Client: The target is an Amphi-Trp domain-containing protein from [Candida] subhashii: MSQKESFELTIKADSSMGDVKELMENVLDLGGTIIEQTPEHNSLEIRLPRGKINDLDVSHVEHLQYVDDSKGETTTW

The starting antibody Fv, numbered sequentially along each chain, is: VH: EVQLQESGPGLVKPSQSLSLTCTVTGYSITNGEFWNWLRQLPGNKLEWMGYIFYPVFTVYNPSLKRRISITRDTSKNQFFLQLNSVTTEDTATYYCARDILRRRDDTDYWGQGTSVTVSS VL: DIQMTQTTSSLSASLGDRVTISCRASQDVKDLVNWYQQKPDGTVKLLIYYASKLHSGVPSRFSGSGSGTDYSLTISNLDQDDIATYFCQQDGRSRYTFGGGTKLEIK

Co-folded model of the target and the binder:
């Protein structure tokens, strides 16, 4: 049994598409998933196994915020 | 060995939609990679059009965002380009490719390219 | 978005020569430049990534250099197989962009 945590990442304004691609690959390497990418707001919503946020390379992340993940689960029941 | 091959009609009339297929062999498109469409316009102008990232996320070149759609069929190991409302300026050689612009030492794979002419 | 400029569209050289192909970015791209080879049959391959790093399987006679806005690809000991068009490429914020290409011919 693994628990997952969701985060919203605000990407640094000077980041390139390649920087974001590497970040997404790092999320997958950690066992995570990409929930949503909103390029016009420089944001990426991800989900990671519990505790794996500490292993994420945040060099291109300006802000990181934990997201309550209850919406998706409660709305699909 | 991984191979990508573009297919589709070579001639499309203006205002219609251009539809292309990329058939991938030797590698599953579900393996978490970036699956791209690009085109080479007259004058050697290479243009990245967009990608689909496993499972269904797409990112498009803003110049095409209102006209482009990239989709996939995992049962056939294929991904697709649709470009709506084409004009003669969409005449190009179209390529599909895996994992372009790697910043790590990893293997790019490009298809052979397919020529598309938009003409009345 | 970042414009990549290759002012030399065509270059002619002899077997065994050393040539340098230039690429200028419209702003500092922090070494995030790739170089691609397009053979006459249309086949495209990555040569150099991150301005100067050699892609696996590429002969060491290819090298990349540069910083800031000015980047170059150097091909030493030119071989018949090097007849191709060479593109620099950079990832911008909203799209990948390519230079206009430099066609290399062996005389």
């Amino acid at each position: 049994m693994s628990q997952k945590e969701s985060f919203e990442l605000t990407i640094k304004a000077d980041s390139s598409m390649g920087d974001v691609k590497e970040l997404m690959e790092n999320v997958l390497d950690l066992g995570g998933t990409i929930i949503e990418q909103t390029p016009e707001h420089n944001s990426l919503e991800i989900r990671l196994p519990r505790g794996k946020i500490n292993d994420l390379d945040v060099s291109h992340v300006e802000h990181l915020q934990y997201v309550d993940d209850s919406k998706g689960e409660t709305t699909t029941w | 060995e991984v191979q990508l091959q573009e297919s589709g009609p070579g001639l499309v009339k203006p205002s219609q939609s251009l539809s292309l297929t990329c058939t991938v062999t030797g590698y599953s498109i579900t393996n978490g990679e970036f699956w791209n469409w690009l085109r080479q316009l007259p004058g050697n102008k290479l243009e990245w059009m967009g990608y689909i990232f496993y499972p269904v996320f797409t990112v498009y070149n803003p110049s095409l965002k209102r006209r482009i759609s990239i989709t996939r069929d995992t049962s056939k190991n294929q991904f697709f380009l649709q470009l709506n409302s084409v004009t003669t300026e969409d005449t190009a050689t179209y390529y599909c490719a895996r994992d372009i612009l790697r910043r790590r030492d990893d293997t790019d794979y490009w298809g052979q390219g397919t020529s598309v002419t938009v003409s009345s | 978005d970042i414009q990549m400029t290759q002012t030399t569209s065509s270059l002619s050289a002899s077997l065994g020569d050393r040539v340098t192909i230039s690429c200028r970015a419209s702003q500092d791209v922090k070494d995030l430049v790739n170089w691609y080879q397009q053979k006459p049959d249309g086949t495209v391959k990555l040569l150099i990534y991150y301005a100067s790093k050699l892609h696996s399987g590429v002969p060491s006679r290819f090298s990349g250099s540069g910083s800031g806005t000015d980047y170059s690809l150097t091909i030493s000991n030119l071989d018949q197989d090097d007849i191709a068009t060479y593109f620099c490429q950079q990832d911008g914020r909203s799209r990948y962009t390519f230079g206009g290409g430099t066609k290399l011919e062996i005389k």

Where does it sit?

Consultant: On the target's helical stretch from Met17 to Asp29 and the strand around Ile34. Below, binder residues carry a chain name, and all others are the target's. These structures and outcomes are computed predictions, and real binding may differ.

Client: What about light-chain Asp91Tyr + Gly92Ile + Arg93Met + Tyr96Ile? The original CDR-L3 residues contact Ala13, Asp14 and Ser16 through Gly18.

Consultant: That is predicted to be very damaging. The model cannot place this variant reliably, perhaps because the loop's hydrogen bonds tolerate so much new hydrophobic character poorly.

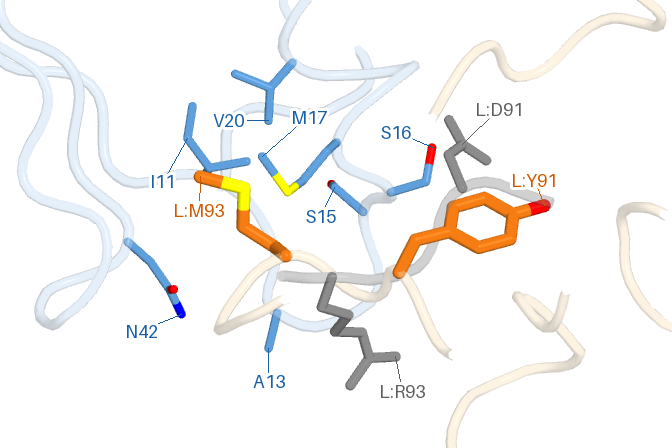
Light-chain Arg93Met and Asp91Tyr near Ala13, Ser16 and Met17, with old side chains gray, new ones orange and the target blue. Here and below, any dashes link polar atoms that lie close in one sampled model; some don't hold up in repeat predictions, and the text doesn't count them.

Client: And heavy-chain Glu33Phe + Tyr54Ser + Leu101Ser with light-chain Leu32Trp? Only the leucines reach the target, grazing Lys21 and Ser16/Asp19 respectively.

Consultant: This is predicted to improve binding and becomes the current lead. Heavy-chain Ser101 hydrogen-bonds to Glu25, while light-chain Trp32 bonds to Ser16 and rests against Gly18 and Asp19. Both plausibly contribute: a hydroxyl suits a carboxylate, and glycine leaves room for a ring.

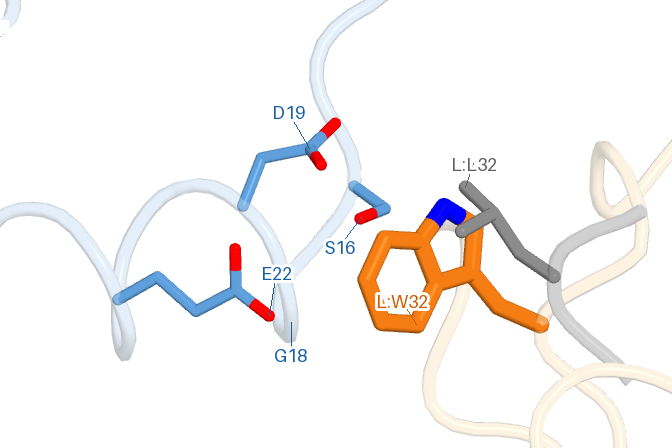
Light-chain Leu32Trp with Ser16, Gly18 and Asp19.

Client: Heavy-chain Pro55Asp + light-chain Asp91Glu? The proline has no stable contact, and the aspartate's backbone bonds to Gly18.

Consultant: The pair is predicted to be harmless but no gain, so the current lead stays. The longer glutamate forms a salt bridge with Lys21 and adds a backbone bond to Met17, without evident benefit.

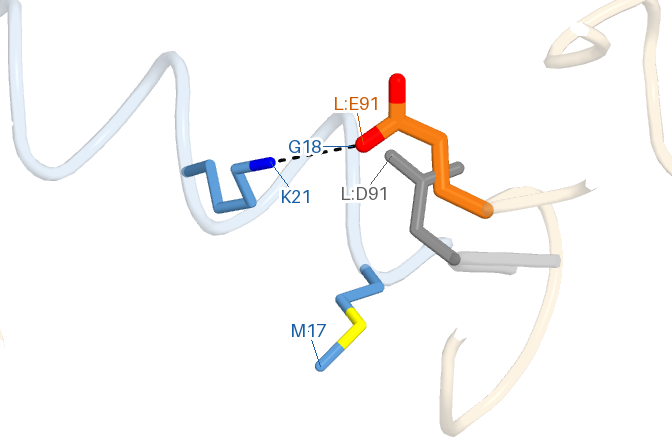
Light-chain Asp91Glu with Met17, Gly18 and Lys21.

Client: What about light-chain Asp91Glu + Gly92Ser? Their backbones currently bond to Gly18 and Met17 respectively.

Consultant: This variant is expected to help and takes over as the current lead. Both backbones now bond to Met17. Serine might steady the loop, but the contacts offer no clear explanation.

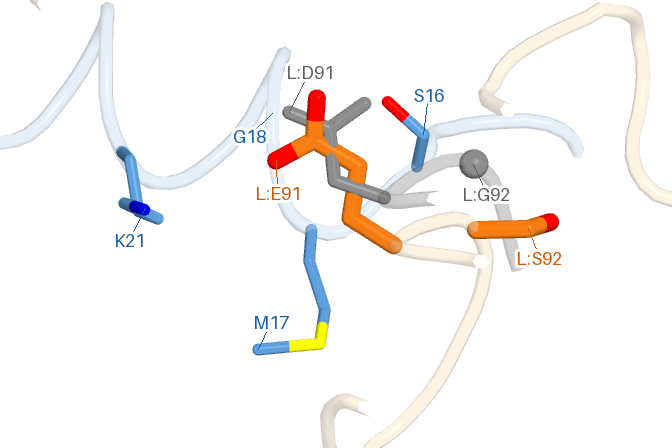
Light-chain Asp91Glu and Gly92Ser with Ser16, Met17 and Gly18.

Client: Heavy-chain Phe34Trp + Phe53Ile + Ser101Glu? The phenylalanines together cover Lys21, Met24, Glu25, Leu28 and Ile34, and the serine bonds to Glu25.

Consultant: Binding is predicted to diminish sharply. The tryptophan adds a bond to Glu25, but the isoleucine retains only Ile34. The glutamate loses the serine's bond and may repel Glu25.

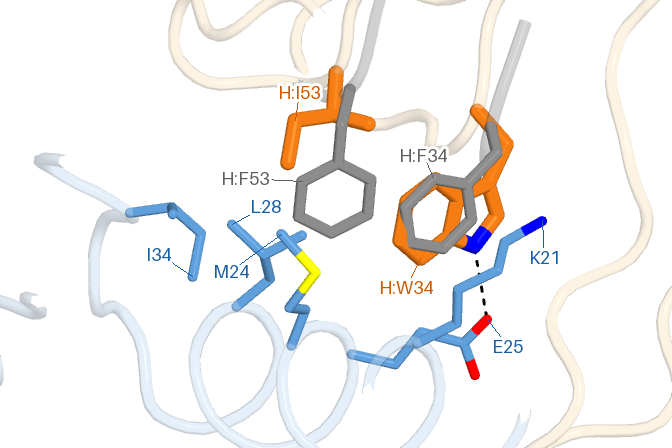
Heavy-chain Phe34Trp and Phe53Ile with Met24, Glu25, Leu28 and Ile34.

Client: Heavy-chain Ser101Gly with light-chain Trp32Arg + Ser92His? These positions hydrogen-bond to Glu25, Ser16 and Met17 respectively.

Consultant: They are expected to hurt badly. No dependable pose emerges, possibly because the hydroxyl and the aromatic ring disappear together.

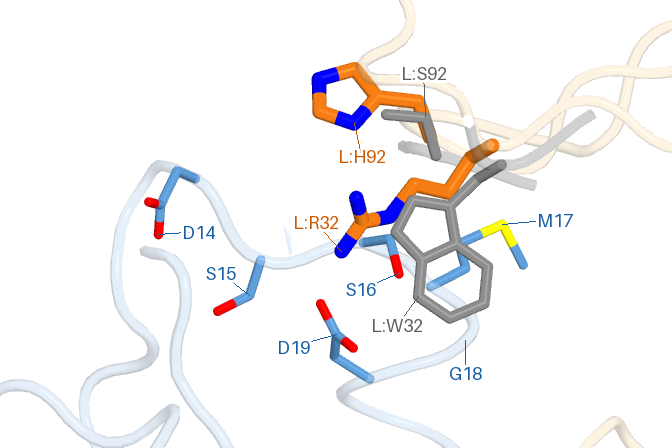
Light-chain Trp32Arg and Ser92His, overlaid on the earlier pose, near Ser16, Met17 and Gly18.

Client: How about heavy-chain Ser101Ala + Arg104Tyr with light-chain Arg93Lys? The serine bonds to Glu25, the heavy-chain arginine pairs with Asp29, and the light-chain one brushes Ala13 and Met17.

Consultant: The combination is predicted to be very harmful. Both the hydrogen bond and the salt bridge vanish, probably leaving the helix's acidic face poorly matched.

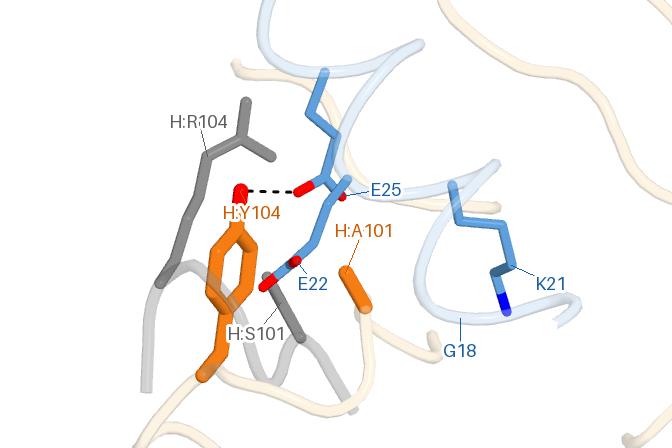
Heavy-chain Arg104Tyr and Ser101Ala near Lys21, Glu22 and Glu25, with the old binder overlaid on the new pose.

Client: Heavy-chain Pro55Asp + Asp108Ala? The proline now rests on Thr33, while the aspartate has no lasting contact.

Consultant: That is predicted to impair binding. Neither replacement holds the target. Losing Thr33 may matter, or removing the aspartate may unsettle CDR-H3.

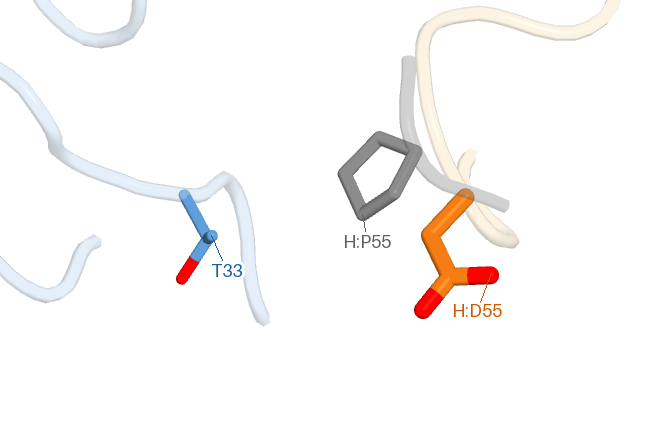
Heavy-chain Pro55Asp with Thr33.

Client: Heavy-chain Ile100Val with light-chain Arg93Ser + Tyr96Ser? The isoleucine makes no steady contact, the arginine skims Ala13 and Met17, and the tyrosine touches Met17 and bonds to Lys21.

Consultant: These are predicted to be advantageous, giving a new current lead. Light-chain Ser93 makes a backbone bond to Met17, which also contacts light-chain Ser96 and heavy-chain Trp48. Smaller side chains may let Met17 settle between the chains.

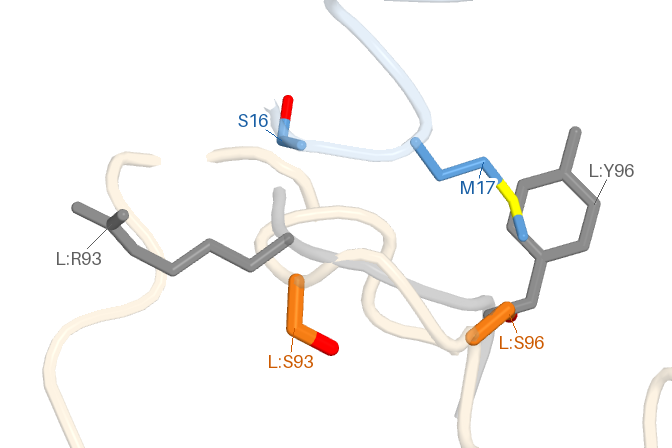
Light-chain Arg93Ser and Tyr96Ser near Ser16 and Met17, with the old binder overlaid on the new pose.

Client: Heavy-chain Arg104Tyr + light-chain Ser92Asn? The arginine lies against Glu25 and pairs with Asp29, and the serine grazes Ser16.

Consultant: Expect them to hurt. The tyrosine hydrogen-bonds to both acidic residues, but the pose moves and heavy-chain Val56 leaves Ile34 and Ile35. Neutral bonds may not make up for the lost charge pair.

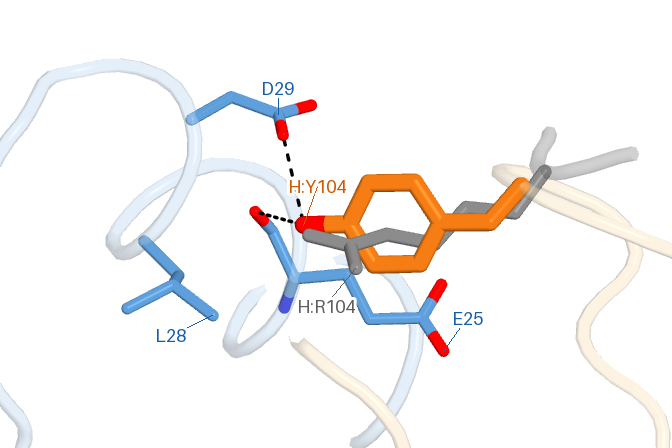
Heavy-chain Arg104Tyr with Glu25, Leu28 and Asp29.

Client: Heavy-chain Phe53Val + Arg104Lys with light-chain Trp32His? They currently touch Met24/Leu28/Ile34, Glu25/Asp29 and Gly18 respectively.

Consultant: This is predicted to impair binding severely. The lysine keeps the Asp29 bridge and the histidine bonds to Ser16, but the valine scarcely reaches Leu28 and the binder shifts. Lost hydrophobic coverage is a likely contributor.

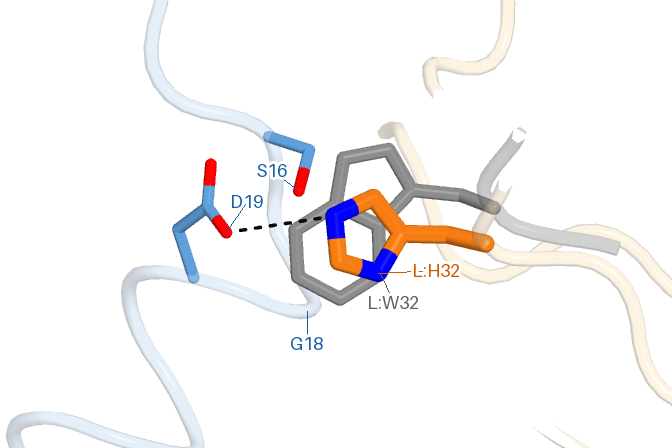
Light-chain Trp32His near Ser16, Gly18 and Asp19, with the old binder overlaid on the new pose.

Client: Heavy-chain Phe53Leu + light-chain Ser96Asp? The ring spans Met24, Leu28 and Ile34, and the serine touches Met17.

Consultant: The variant is predicted to be harmful. In a shifted pose, the leucine misses Ile34 and the aspartate leaves Met17. Leucine seems too small here, and a charge probably suits methionine poorly.

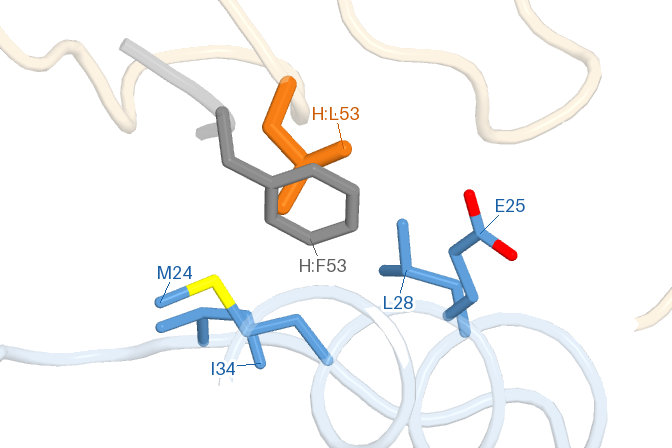
Heavy-chain Phe53Leu with Met24, Leu28 and Ile34.

Client: Heavy-chain Phe53Pro + Asp99His with light-chain Ser92Tyr + Arg95Lys? Besides that ring's contacts, the aspartate pairs with Lys21, and the light-chain residues brush Ser16 and Met17.

Consultant: Together they are predicted to be highly damaging. The pose changes, the proline only grazes Leu28, and the Lys21 bridge disappears. The tyrosine's contacts with Ser16 and Met17 apparently cannot compensate.

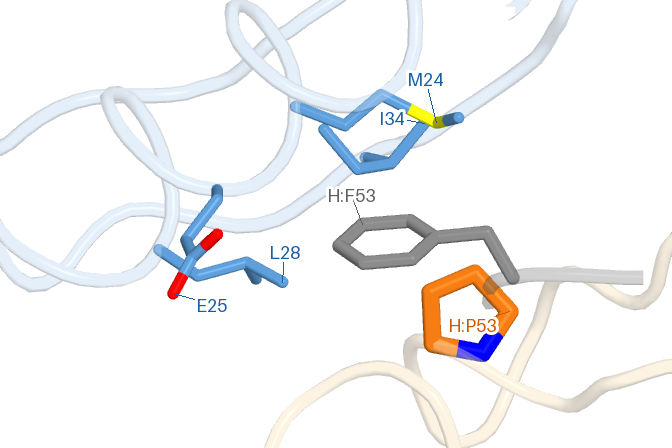
Heavy-chain Phe53Pro with Met24, Leu28 and Ile34.

Client: Heavy-chain Phe57Tyr + Arg102Phe? The phenylalanine nestles among Val20, Met24, Ile34, Gln37 and Leu44, while the arginine has no firm contact.

Consultant: Binding is predicted to diminish. The new phenylalanine meets Glu22, but the tyrosine loses Val20 and Leu44. Its hydroxyl may be unwelcome in this mostly nonpolar pocket.

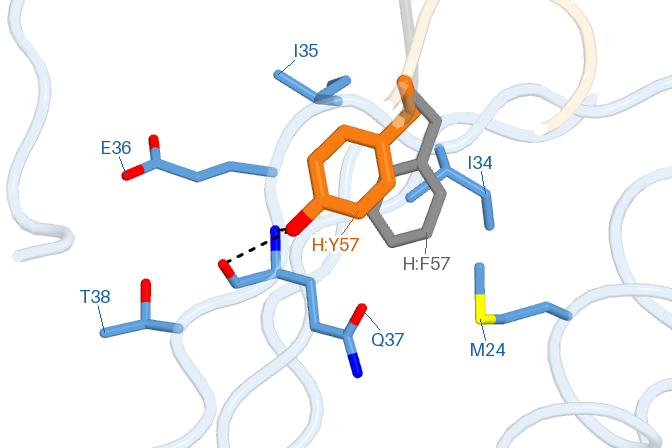
Heavy-chain Phe57Tyr near Met24, Ile34 and Gln37, with the old binder overlaid on the new pose.

Client: And heavy-chain Phe57Tyr + Ser101Val + Arg104Val? The ring fills that pocket, the serine bonds twice to Glu25, and the arginine pairs with Asp29.

Consultant: This is expected to hurt greatly. The tyrosine loses only Val20, but the valines make none of those polar bonds, which probably deepens the loss.

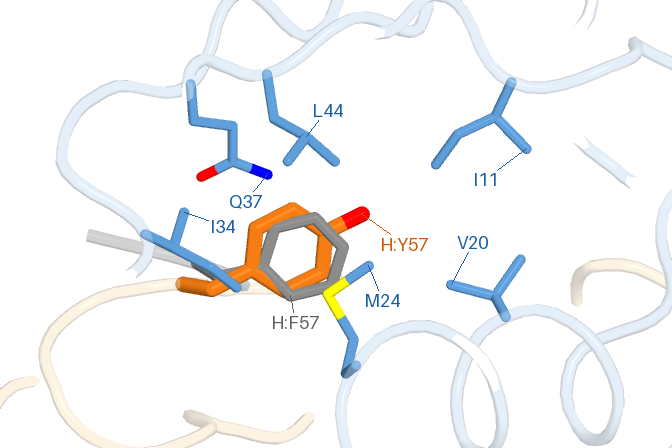
Heavy-chain Phe57Tyr with Val20, Met24, Ile34 and Leu44.

Client: Heavy-chain Tyr51Gln + Phe57Leu + Arg103Thr? They contact Lys21, the same pocket and Glu22 respectively.

Consultant: The set is predicted to be strongly harmful. The glutamine bonds to Lys21 and the threonine keeps Glu22, but the leucine retains only Ile34 and Gln37, likely underfilling the pocket.

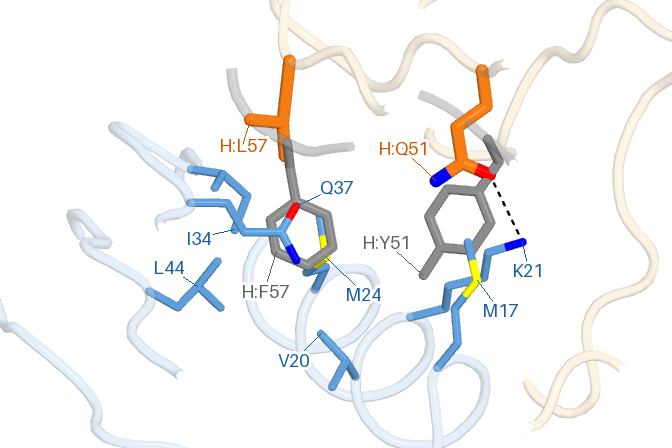
Heavy-chain Phe57Leu and Tyr51Gln with Lys21, Met24, Ile34 and Gln37.

Client: Heavy-chain Val56Gly + Ser101Gly? The valine lies on Ile34 and Ile35, and the serine touches Lys21 and Glu22 while bonding to Glu25.

Consultant: They are predicted to diminish binding greatly. Nearly all those contacts go, and glycines may also loosen both loops.

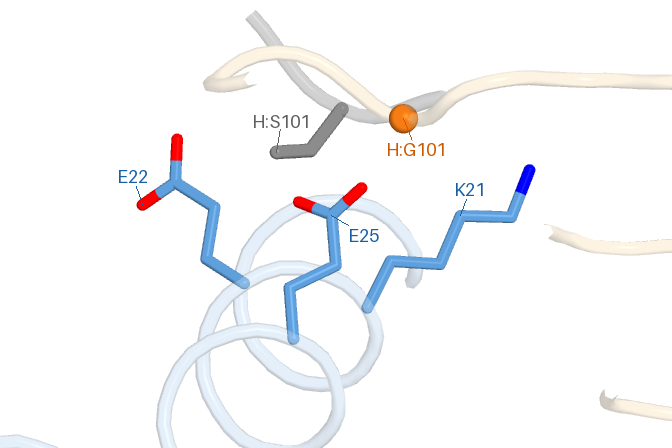
Heavy-chain Ser101Gly with Lys21, Glu22 and Glu25.

Client: Heavy-chain Pro55Asp + light-chain Val33Leu? Neither old residue has a steady contact in the current lead.

Consultant: This pair is predicted to boost binding and is carried forward. Neither replacement engages the target, so the contacts don't explain the gain. The same aspartate appears in a neutral and a poorer variant, so it cannot take the credit alone.

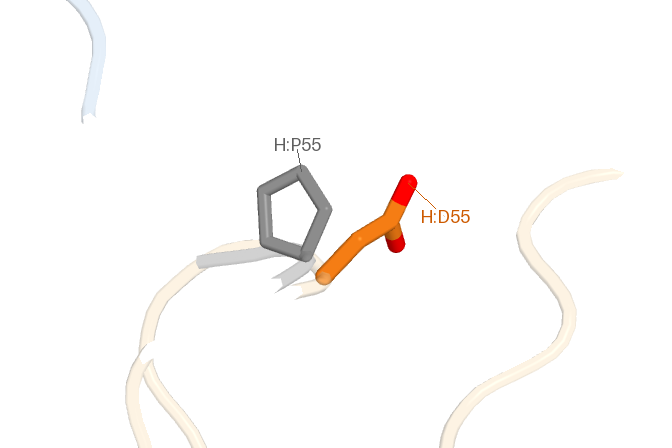
Heavy-chain Pro55Asp, with no target residue near enough to draw.

Client: Which design is best overall?

Consultant: That last variant, which is predicted to improve binding greatly over the start, with a confidently modelled interface: VH: EVQLQESGPGLVKPSQSLSLTCTVTGYSITNGFFWNWLRQLPGNKLEWMGYIFSDVFTVYNPSLKRRISITRDTSKNQFFLQLNSVTTEDTATYYCARDVSRRRDDTDYWGQGTSVTVSS VL: DIQMTQTTSSLSASLGDRVTISCRASQDVKDWLNWYQQKPDGTVKLLIYYASKLHSGVPSRFSGSGSGTDYSLTISNLDQDDIATYFCQQESSSRSTFGGGTKLEIK

It carries heavy-chain Glu33Phe + Tyr54Ser + Pro55Asp + Ile100Val + Leu101Ser and light-chain Leu32Trp + Val33Leu + Asp91Glu + Gly92Ser + Arg93Ser + Tyr96Ser.

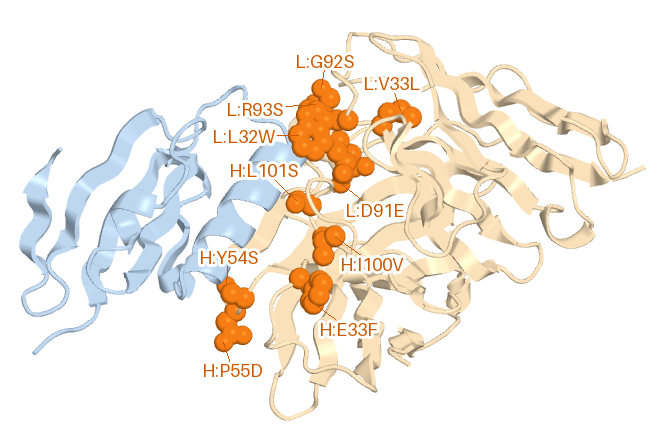
The final complex, target pale blue and binder pale orange, with changed side chains as orange spheres.

Client: So what does this target want?

Consultant: The predictions favor phenylalanines at heavy-chain 53 and 57, supported by heavy-chain Phe34 and Val56, over the hydrophobic surface of Val20, Met24, Leu28, Ile34 and Leu44. The helix's charges suit polar partners: heavy-chain Ser101 for Glu25, heavy-chain Arg104 for Glu25 and Asp29, and heavy-chain Asp99 and light-chain Glu91 for Lys21. Around Met17 and Gly18, they favor light-chain Trp32 and small CDR-L3 serines, with backbone hydrogen bonds.

They disfavor shrinking either CDR-H2 phenylalanine, putting tyrosine at heavy-chain 57, replacing heavy-chain Ser101 or Arg104, and loading CDR-L3 with bulky hydrophobic residues. Since every variant combines changes, each of these preferences remains an inference.